Shaping a nanobody against an interleukin-1 receptor-associated kinase

A protein surface that mixes greasy and charged side chains sets a binder two tasks: cover the hydrocarbon, and avoid burying any charge without a partner. This site poses both, with leucine, valine, isoleucine and tyrosine lying among arginines and glutamates on mostly helical ground. The target is interleukin-1 receptor-associated kinase-a from Plakobranchidae, possibly just one domain of it. Nothing here has been measured, and every structure and outcome is a computed prediction.

The target sequence: MYSLNKGKTMSSSQWGSLSSGSKTKAKDSIANKSLCEIDYSVTLALIRNMDCDNGWIELASKCQYIAQQIFRLKEMRYKPNGSPTDTLLWELGCEGYKVKDLYEKLKEIRRLREVEILEEYGNVSDF

The starting nanobody, our initial lead: EVQLQASGGGFVQPGGSLRLSCAASGSLFKYLDMGWFRQAPGKEREFVSAISSSSSGSSYYADSVKGRFTISRDNSKNTVYLQMNSLRAEDTATYYCAPVLNIRSRYGADYWGQGTQVTVSS

In silico complex, binder last:
């Protein structure tokens, strides 16, 4: 919630504290991480192509977004720092989606670049 | 996570050259578009240059620096560079590197490291 759609300035030290105190148990794996808790660099890497080629539309459809919700997300591109993909990922995280759920959806829609990003963020064996 | 450190600034006479470096941490650097921005005292931060993460490596420049500055990147070193030639007094500013949200609109992410000072004065 503090990592997305922030204003124009943010020190890098603030988002680094999320990893503090974490344990490497199976339930704490990257695959089980909420989409609201992923590193900002991961979000930026995912957004890059998905906003440009409108890949977020198919992702939203696979996550059962209806046309009205997709239209609302499309309007995000007209806001300063607005991103339909970023907004979608945040909303999915708020609905309980984990990194592993996103990974499976991206595979279903054949977004191989974004699948690779998640595999580099986490461990392939965790998915 | 990405930590960004800009360096290479300094004092230079007009017509001189400097090369700025921005070292990034993390494994995802190769997926990020990167940019240089600058801010003079009392002015808003402005776009200087950006370089795409794509294999073509497309580069973008503000009109005020086109032909004088060259951006490049080295993914093996997680580093982006800005070669600044033919420097002018109006290039005096603190220079920042940041990931770019939209390379075509030249809008930087809200994720800024410390900058490096460039001062051009006779």
């Amino acid at each position: 919630m503090y990592s997305l759609n922030k204003g124009k300035t943010m020190s890098s030290s603030q988002w680094g504290s999320l990893s503090s105190g974490s344990k490497t148990k199976a339930k704490d794996s990257i695959a089980n991480k909420s989409l609201c808790e992923i590193d900002y660099s991961v979000t930026l890497a995912l957004i890059r192509n998905m906003d440009c080629d409108n890949g977020w539309i198919e992702l939203a459809s696979k996550c059962q977004y209806i046309a009205q919700q997709i239209f609302r997300l499309k309007e995000m591109r007209y806001k300063p720092n607005g991103s339909p993909t970023d907004t979608l990922l945040w909303e999915l995280g708020c609905e309980g989606y984990k990194v592993k759920d996103l990974y499976e959806k991206l595979k279903e829609i054949r977004r191989l670049r974004e699948v690779e990003i998640l595999e580099e963020y986490g461990n392939v064996s965790d998915f | 996570e990405v930590q960004l450190q800009a360096s290479g600034g300094g004092f230079v006479q007009p017509g001189g050259s400097l090369r700025l470096s921005c070292a990034a941490s993390g494994s995802l650097f190769k997926y990020l578009d990167m940019g240089w921005f600058r801010q003079a005292p009392g002015k808003e931060r402005e776009f200087v240059s950006a370089i795409s993460s794509s294999s073509s490596g497309s580069s973008y420049y503000a009109d005020s620096v086109k032909g004088r500055f060259t951006i490049s990147r080295d993914n093996s070193k997680n580093t982006v560079y800005l070669q600044m030639n033919s420097l002018r007094a109006e290039d005096t500013a603190t220079y920042y590197c940041a990931p770019v949200l939209n390379i075509r609109s030249r809008y930087g992410a809200d994720y800024w490291g410390q900058g490096t000072q460039v001062t051009v004065s006779s």

Residues are numbered sequentially along each chain, without an antibody numbering scheme. Mutations always refer to the binder, and each design is built on the current lead.

Y31R+Y107H is expected to weaken the complex greatly. In the lead, CDR1's Tyr31 lies against the target's Glu116, Ile117 and Glu120 and hydrogen bonds to both glutamates, while CDR3's Tyr107 rests on target Asn81. Arginine might seem a natural partner for those acids, but it lacks a broad ring to cover Ile117. The variant finds no reliable pose, and either mutation could be responsible.

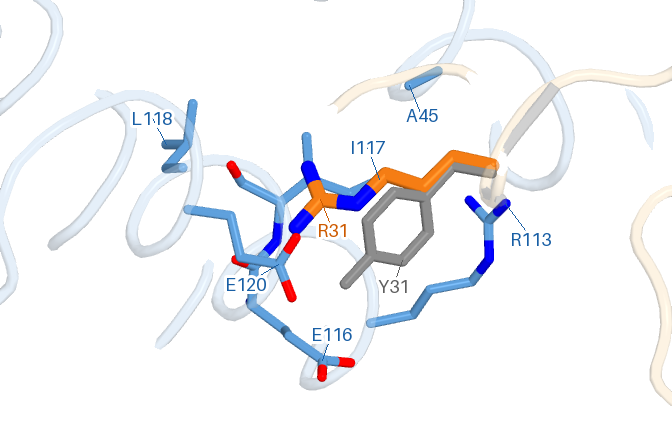
Y31R overlaid on the earlier pose, with the old side chain gray, the new one orange and target residues, including Glu116, Ile117 and Glu120, blue. Throughout, dashed lines are the polar contacts of just the one model drawn; the text follows the consensus of the predictions, so the two can differ.

Judged against the current lead, D110L+Y111I confers much better predicted binding. In CDR3, Asp110 only grazes the target's Tyr40, whereas Leu110 reaches target Tyr2. Ile111 keeps the old tyrosine's contact with Tyr40 and adds target Ser41. The pose shifts, and the binder's Glu1 now lies against Tyr40 and hydrogen bonds to the backbone of Tyr40 and Ser41. A smaller residue at 111 may allow this closer fit. Both mutations carry forward.

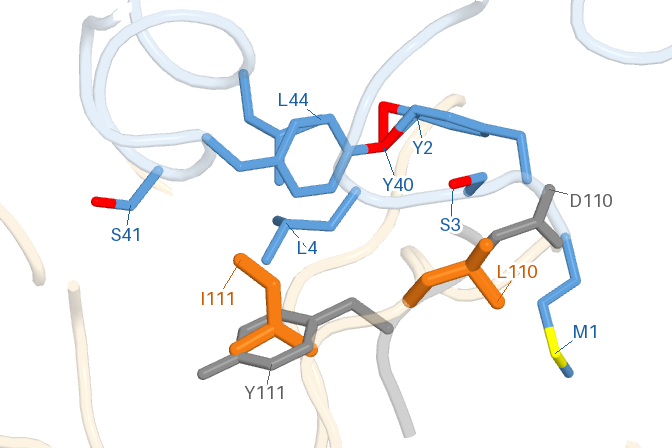
D110L+Y111I near target Tyr2, Tyr40 and Ser41.

Between the current lead and the L28I+Y31F variant, the better predicted binder is the variant. In CDR1, Ile28 extends leucine's contact with target Val42 to Ser41 and Tyr121. Phe31 gives up the hydrogen bond to target Glu116 but keeps the ring packing and the backbone hydrogen bond to target Arg113. The binder's Lys30 gains a salt bridge to Glu116, although some packing on target Leu44 and Asn81 is lost. Broader nonpolar coverage may explain the gain, and the pair joins the lead.

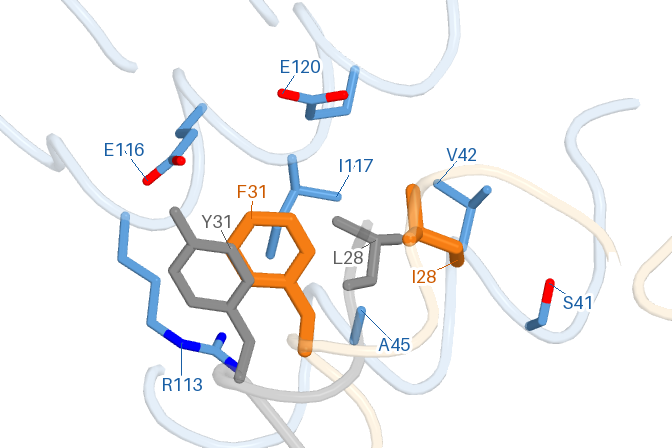
L28I+Y31F beside target Ser41, Val42, Glu116 and Ile117.

F31A is expected to weaken the complex sharply. Alanine removes the ring that covers the target's Arg113, Glu116, Ile117 and Glu120, and no convincing pose remains. Because this mutation comes alone, the loss belongs to position 31. Alanine can still make a backbone hydrogen bond, so the ring's packing is probably what matters.

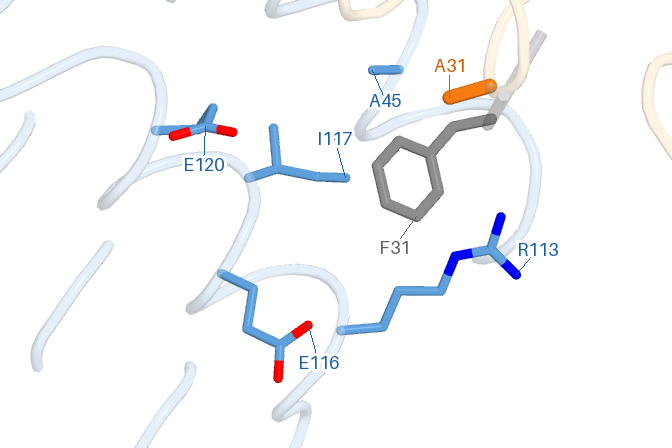
F31A facing target Arg113, Glu116, Ile117 and Glu120.

Compared with the current lead, F31V+S53D gives far poorer predicted binding. Valine is hydrophobic, but likely too short to replace the ring. In CDR2, Ser53 hydrogen bonds to target Arg48, and aspartate could in principle pair with that arginine. With no dependable pose, and the ring removed at the same time, the aspartate's own effect is unknown.

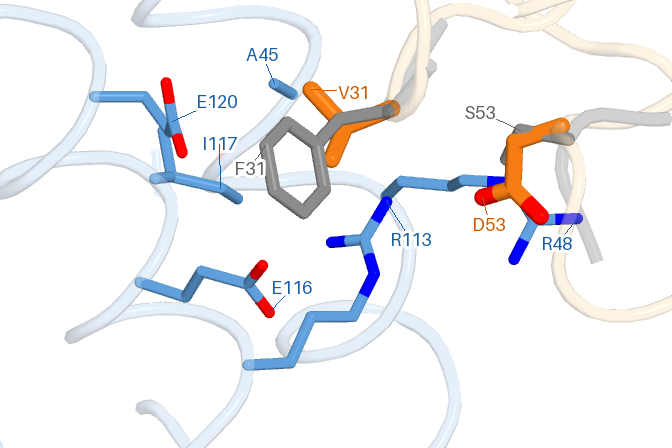
F31V+S53D overlaid on the earlier pose, near target Arg48 and Ile117.

Of the current lead and the L110D variant, the variant is predicted to bind better. This restores the original aspartate, giving up leucine's packing on target Tyr2 for a glancing touch on Tyr40. The contacts do not explain the improvement. It does suggest that Y111I drove the earlier gain from D110L+Y111I. Asp110 is kept.

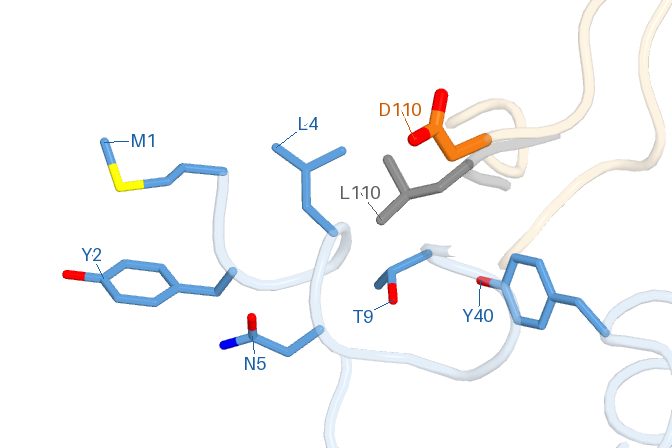
L110D near target Tyr2 and Tyr40.

S27K+P99K is expected to leave the complex much weaker. In the lead, CDR1's Ser27 hydrogen bonds to the backbone of target Glu120, and CDR3's Pro99 just brushes target Leu44. The variant has no trustworthy pose. A long lysine may not fit where serine sits, or losing proline may loosen CDR3, and the two effects cannot be separated.

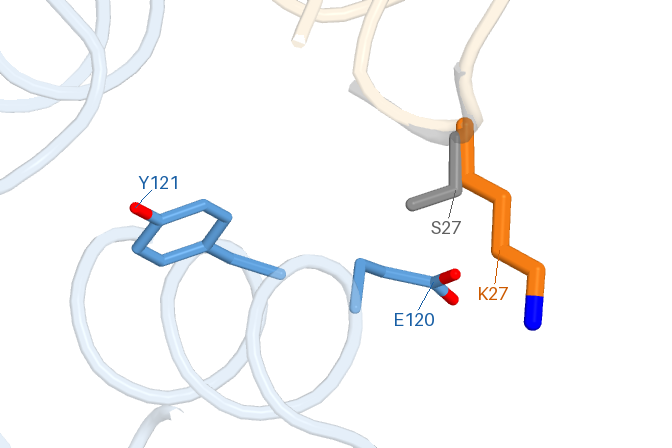
S27K overlaid on the earlier pose, beside target Glu120 and Tyr121.

Set against the current lead, R106K makes essentially no difference to predicted binding. Neither side chain at this CDR3 position makes lasting contact with the target, and the positive charge is conserved, so there is little to gain or lose. The lead keeps Arg106.

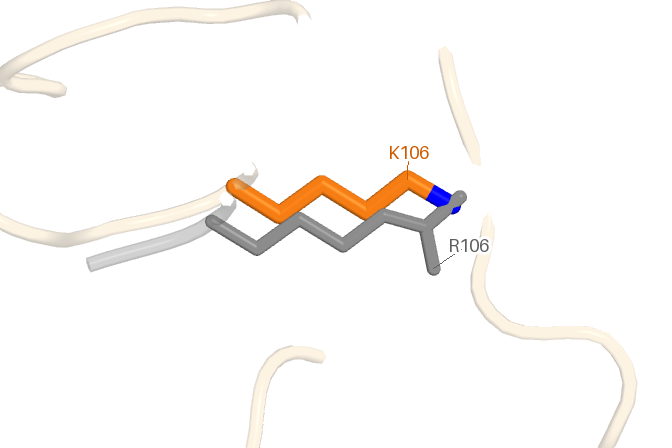
R106K, with no target residue close enough to draw.

Between the current lead and the S54Q variant, neither is the clearly better predicted binder. CDR2's Ser54 hardly reaches target Arg48, while the longer glutamine lies against it. Meanwhile, the binder's Leu101 loses its contact with target Asn81. An added contact need not be a net gain, and Ser54 stays.

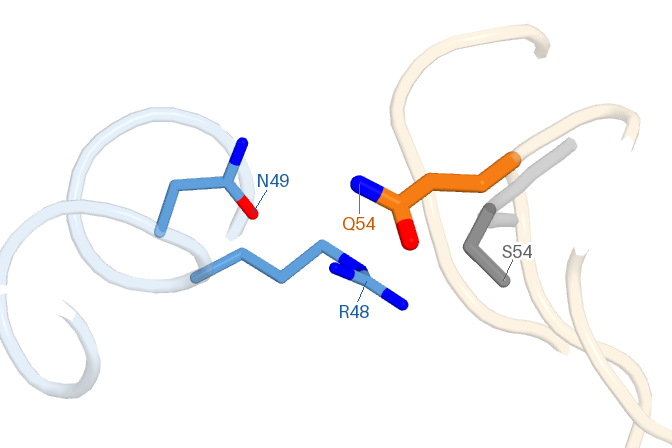
S54Q beside target Arg48 and Asn49.

I28F+I111P is expected to weaken the complex severely. Ile28 nestles among the target's Ser41, Val42, Glu120 and Tyr121, where phenylalanine may be too bulky. Ile111 lies on target Tyr40 and Ser41, and proline there could distort the end of CDR3. No credible pose emerges to tell these explanations apart.

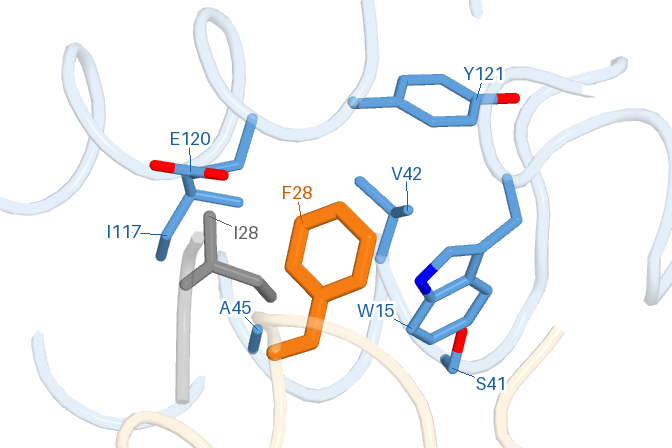
I28F among target Ser41, Val42, Glu120 and Tyr121.

Judged against the current lead, R104D+G108K improves predicted binding. Both positions are in CDR3. Residue 104 has no stable target contact before or after, and Lys108 only skims target Tyr2 and Asn81, where glycine made no steady contact. The pose shifts, however: the binder's Leu101 leaves Asn81 for target Leu44 and Ile47, and Asp110 replaces Ala109 against target Tyr40. The benefit is probably indirect, with the loop settling so that its leucine meets nonpolar partners. Both mutations enter the lead.

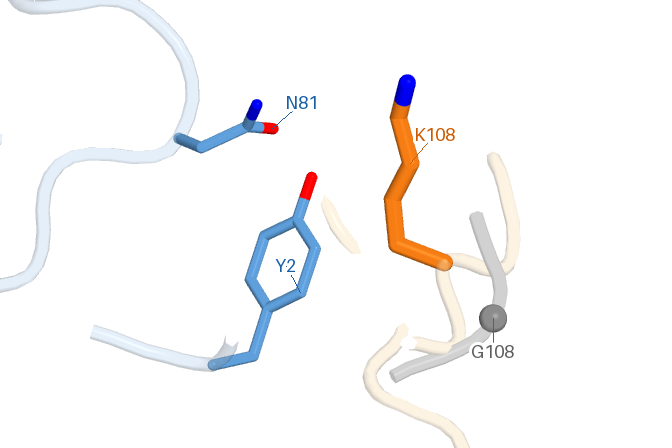
G108K near target Tyr2 and Asn81.

Of the current lead and the I28P+K108P variant, the lead is the better predicted binder. Pro28 keeps target Ser41 and Val42 and adds Ala45, but no longer reaches Glu120 or Tyr121. Pro108 loses lysine's light contacts. As the pose shifts, the binder's Ser27 and Phe31 let go of Glu120, and Leu101 leaves target Ile47. Either proline may be pulling its loop away from a useful position.

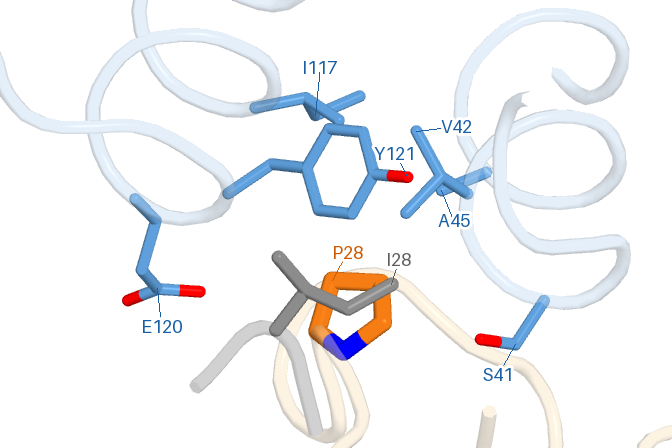
I28P near target Ser41, Val42, Ala45 and Tyr121.

F31Y+I111M is expected to leave the strength of the complex about unchanged. Tyr31 keeps the ring packing and regains its hydrogen bond to target Glu116, while the binder's Lys30 loses its salt bridge to that residue. Met111 holds target Tyr40 but not Ser41. Either ring appears workable at 31, though the mutations could be offsetting each other. The lead is unchanged.

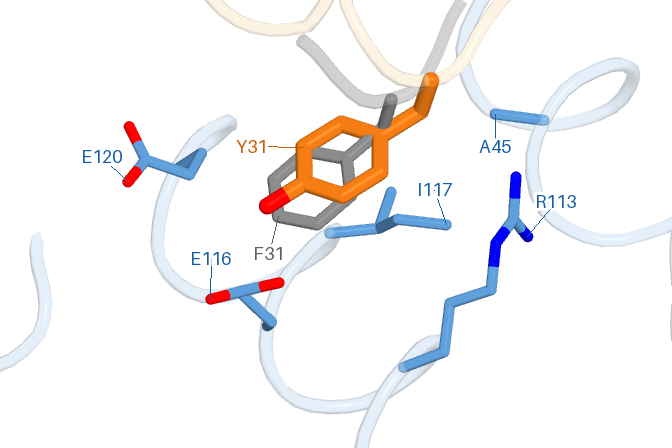
F31Y facing target Arg113, Glu116, Ile117 and Glu120.

Relative to the current lead, L32M+D33S brings a large drop in predicted binding. In CDR1, Leu32 covers target Ser41 and Ala45, and Asp33 forms a salt bridge with target Arg48. Serine cannot supply that charge, and methionine changes the shape of the nonpolar contact. The variant has no reliable pose. The missing charge is a plausible cause, but it is not tested alone.

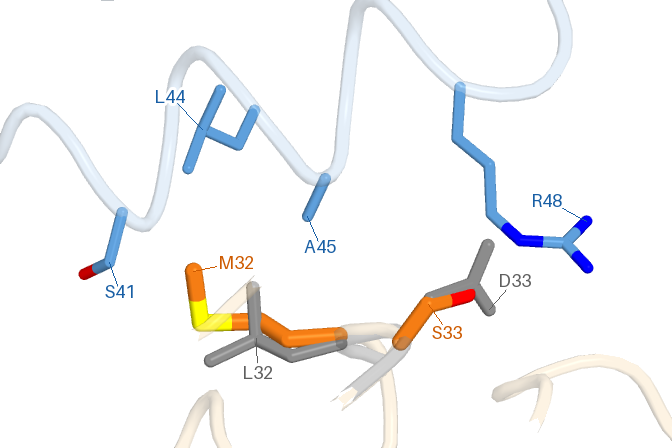
L32M+D33S overlaid on the earlier pose, near target Ser41, Ala45 and Arg48.

Between the current lead and the L32T+L101D variant, the lead is by far the better predicted binder. Threonine offers less hydrocarbon to target Ser41 and Ala45, and aspartate puts a charge where Leu101 covers target Leu44 and Ile47. No convincing pose survives. Taking a charge out of water to face nonpolar residues is generally costly, though either mutation could contribute.

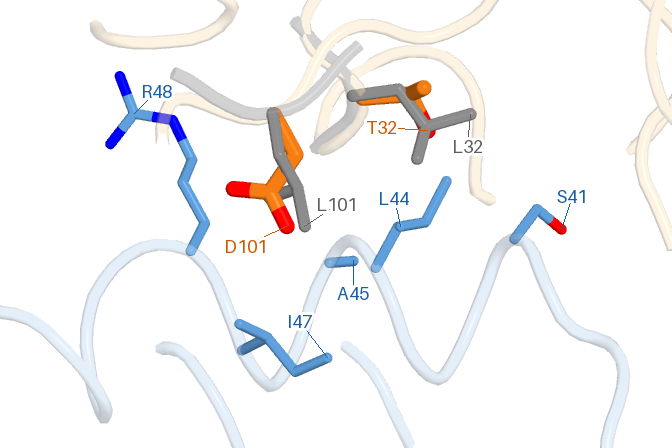
L32T+L101D overlaid on the earlier pose, near target Leu44, Ala45 and Ile47.

I28P+I111Y is expected to weaken the complex greatly. Pro28 again falls short of target Glu120 and Tyr121, and Tyr111 makes no steady contact where isoleucine held target Tyr40 and Ser41. The pose shifts, and the binder's Glu1 loses its packing on Tyr40 and its hydrogen bonds to the backbone there. This mirrors the gain seen when Ile111 arrived, and the drop exceeds that of the other Pro28 design, both pointing toward tyrosine being a poor fit at 111.

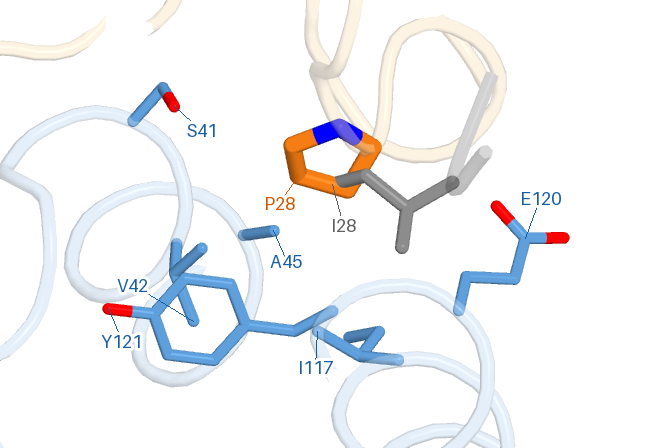
I28P beside target Ser41, Val42, Glu120 and Tyr121.

The best design overall is the lead carrying L28I+Y31F+R104D+G108K+Y111I. It is predicted to bind far better than the starting nanobody, with a confidently modelled interface.

Its sequence: EVQLQASGGGFVQPGGSLRLSCAASGSIFKFLDMGWFRQAPGKEREFVSAISSSSSGSSYYADSVKGRFTISRDNSKNTVYLQMNSLRAEDTATYYCAPVLNIDSRYKADIWGQGTQVTVSS

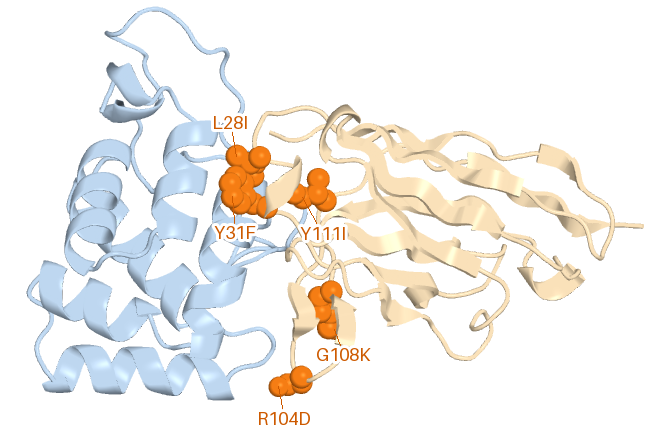
The final complex, with the target pale blue, the binder pale orange and side chains that differ from the start as orange spheres.

For this target, the predictions favor an aromatic ring at binder position 31, spread over the target's Glu116, Ile117 and Glu120. They favor aliphatic side chains around it: Ile28 against target Val42 and Tyr121, Leu32 over Ser41 and Ala45, and Leu101 on Leu44 and Ile47. Isoleucine at 111 suits target Tyr40 and Ser41 and appears to let the binder's Glu1 reach their backbone, with aspartate preferred to leucine at 110. The best model also meets target Arg48 with Asp33, Ser52 and Ser53, Glu116 with Lys30, and the Glu120 backbone with Ser27.

The clearest thing to avoid is losing the ring at 31. Paired mutations also caution against proline or phenylalanine at 28, proline or tyrosine at 111, removing the acid at 33, and placing a charge at 101. Binder positions 54 and 106 tolerate the swaps tried, while the combination of Asp104 and Lys108 is favored despite scarcely meeting the target.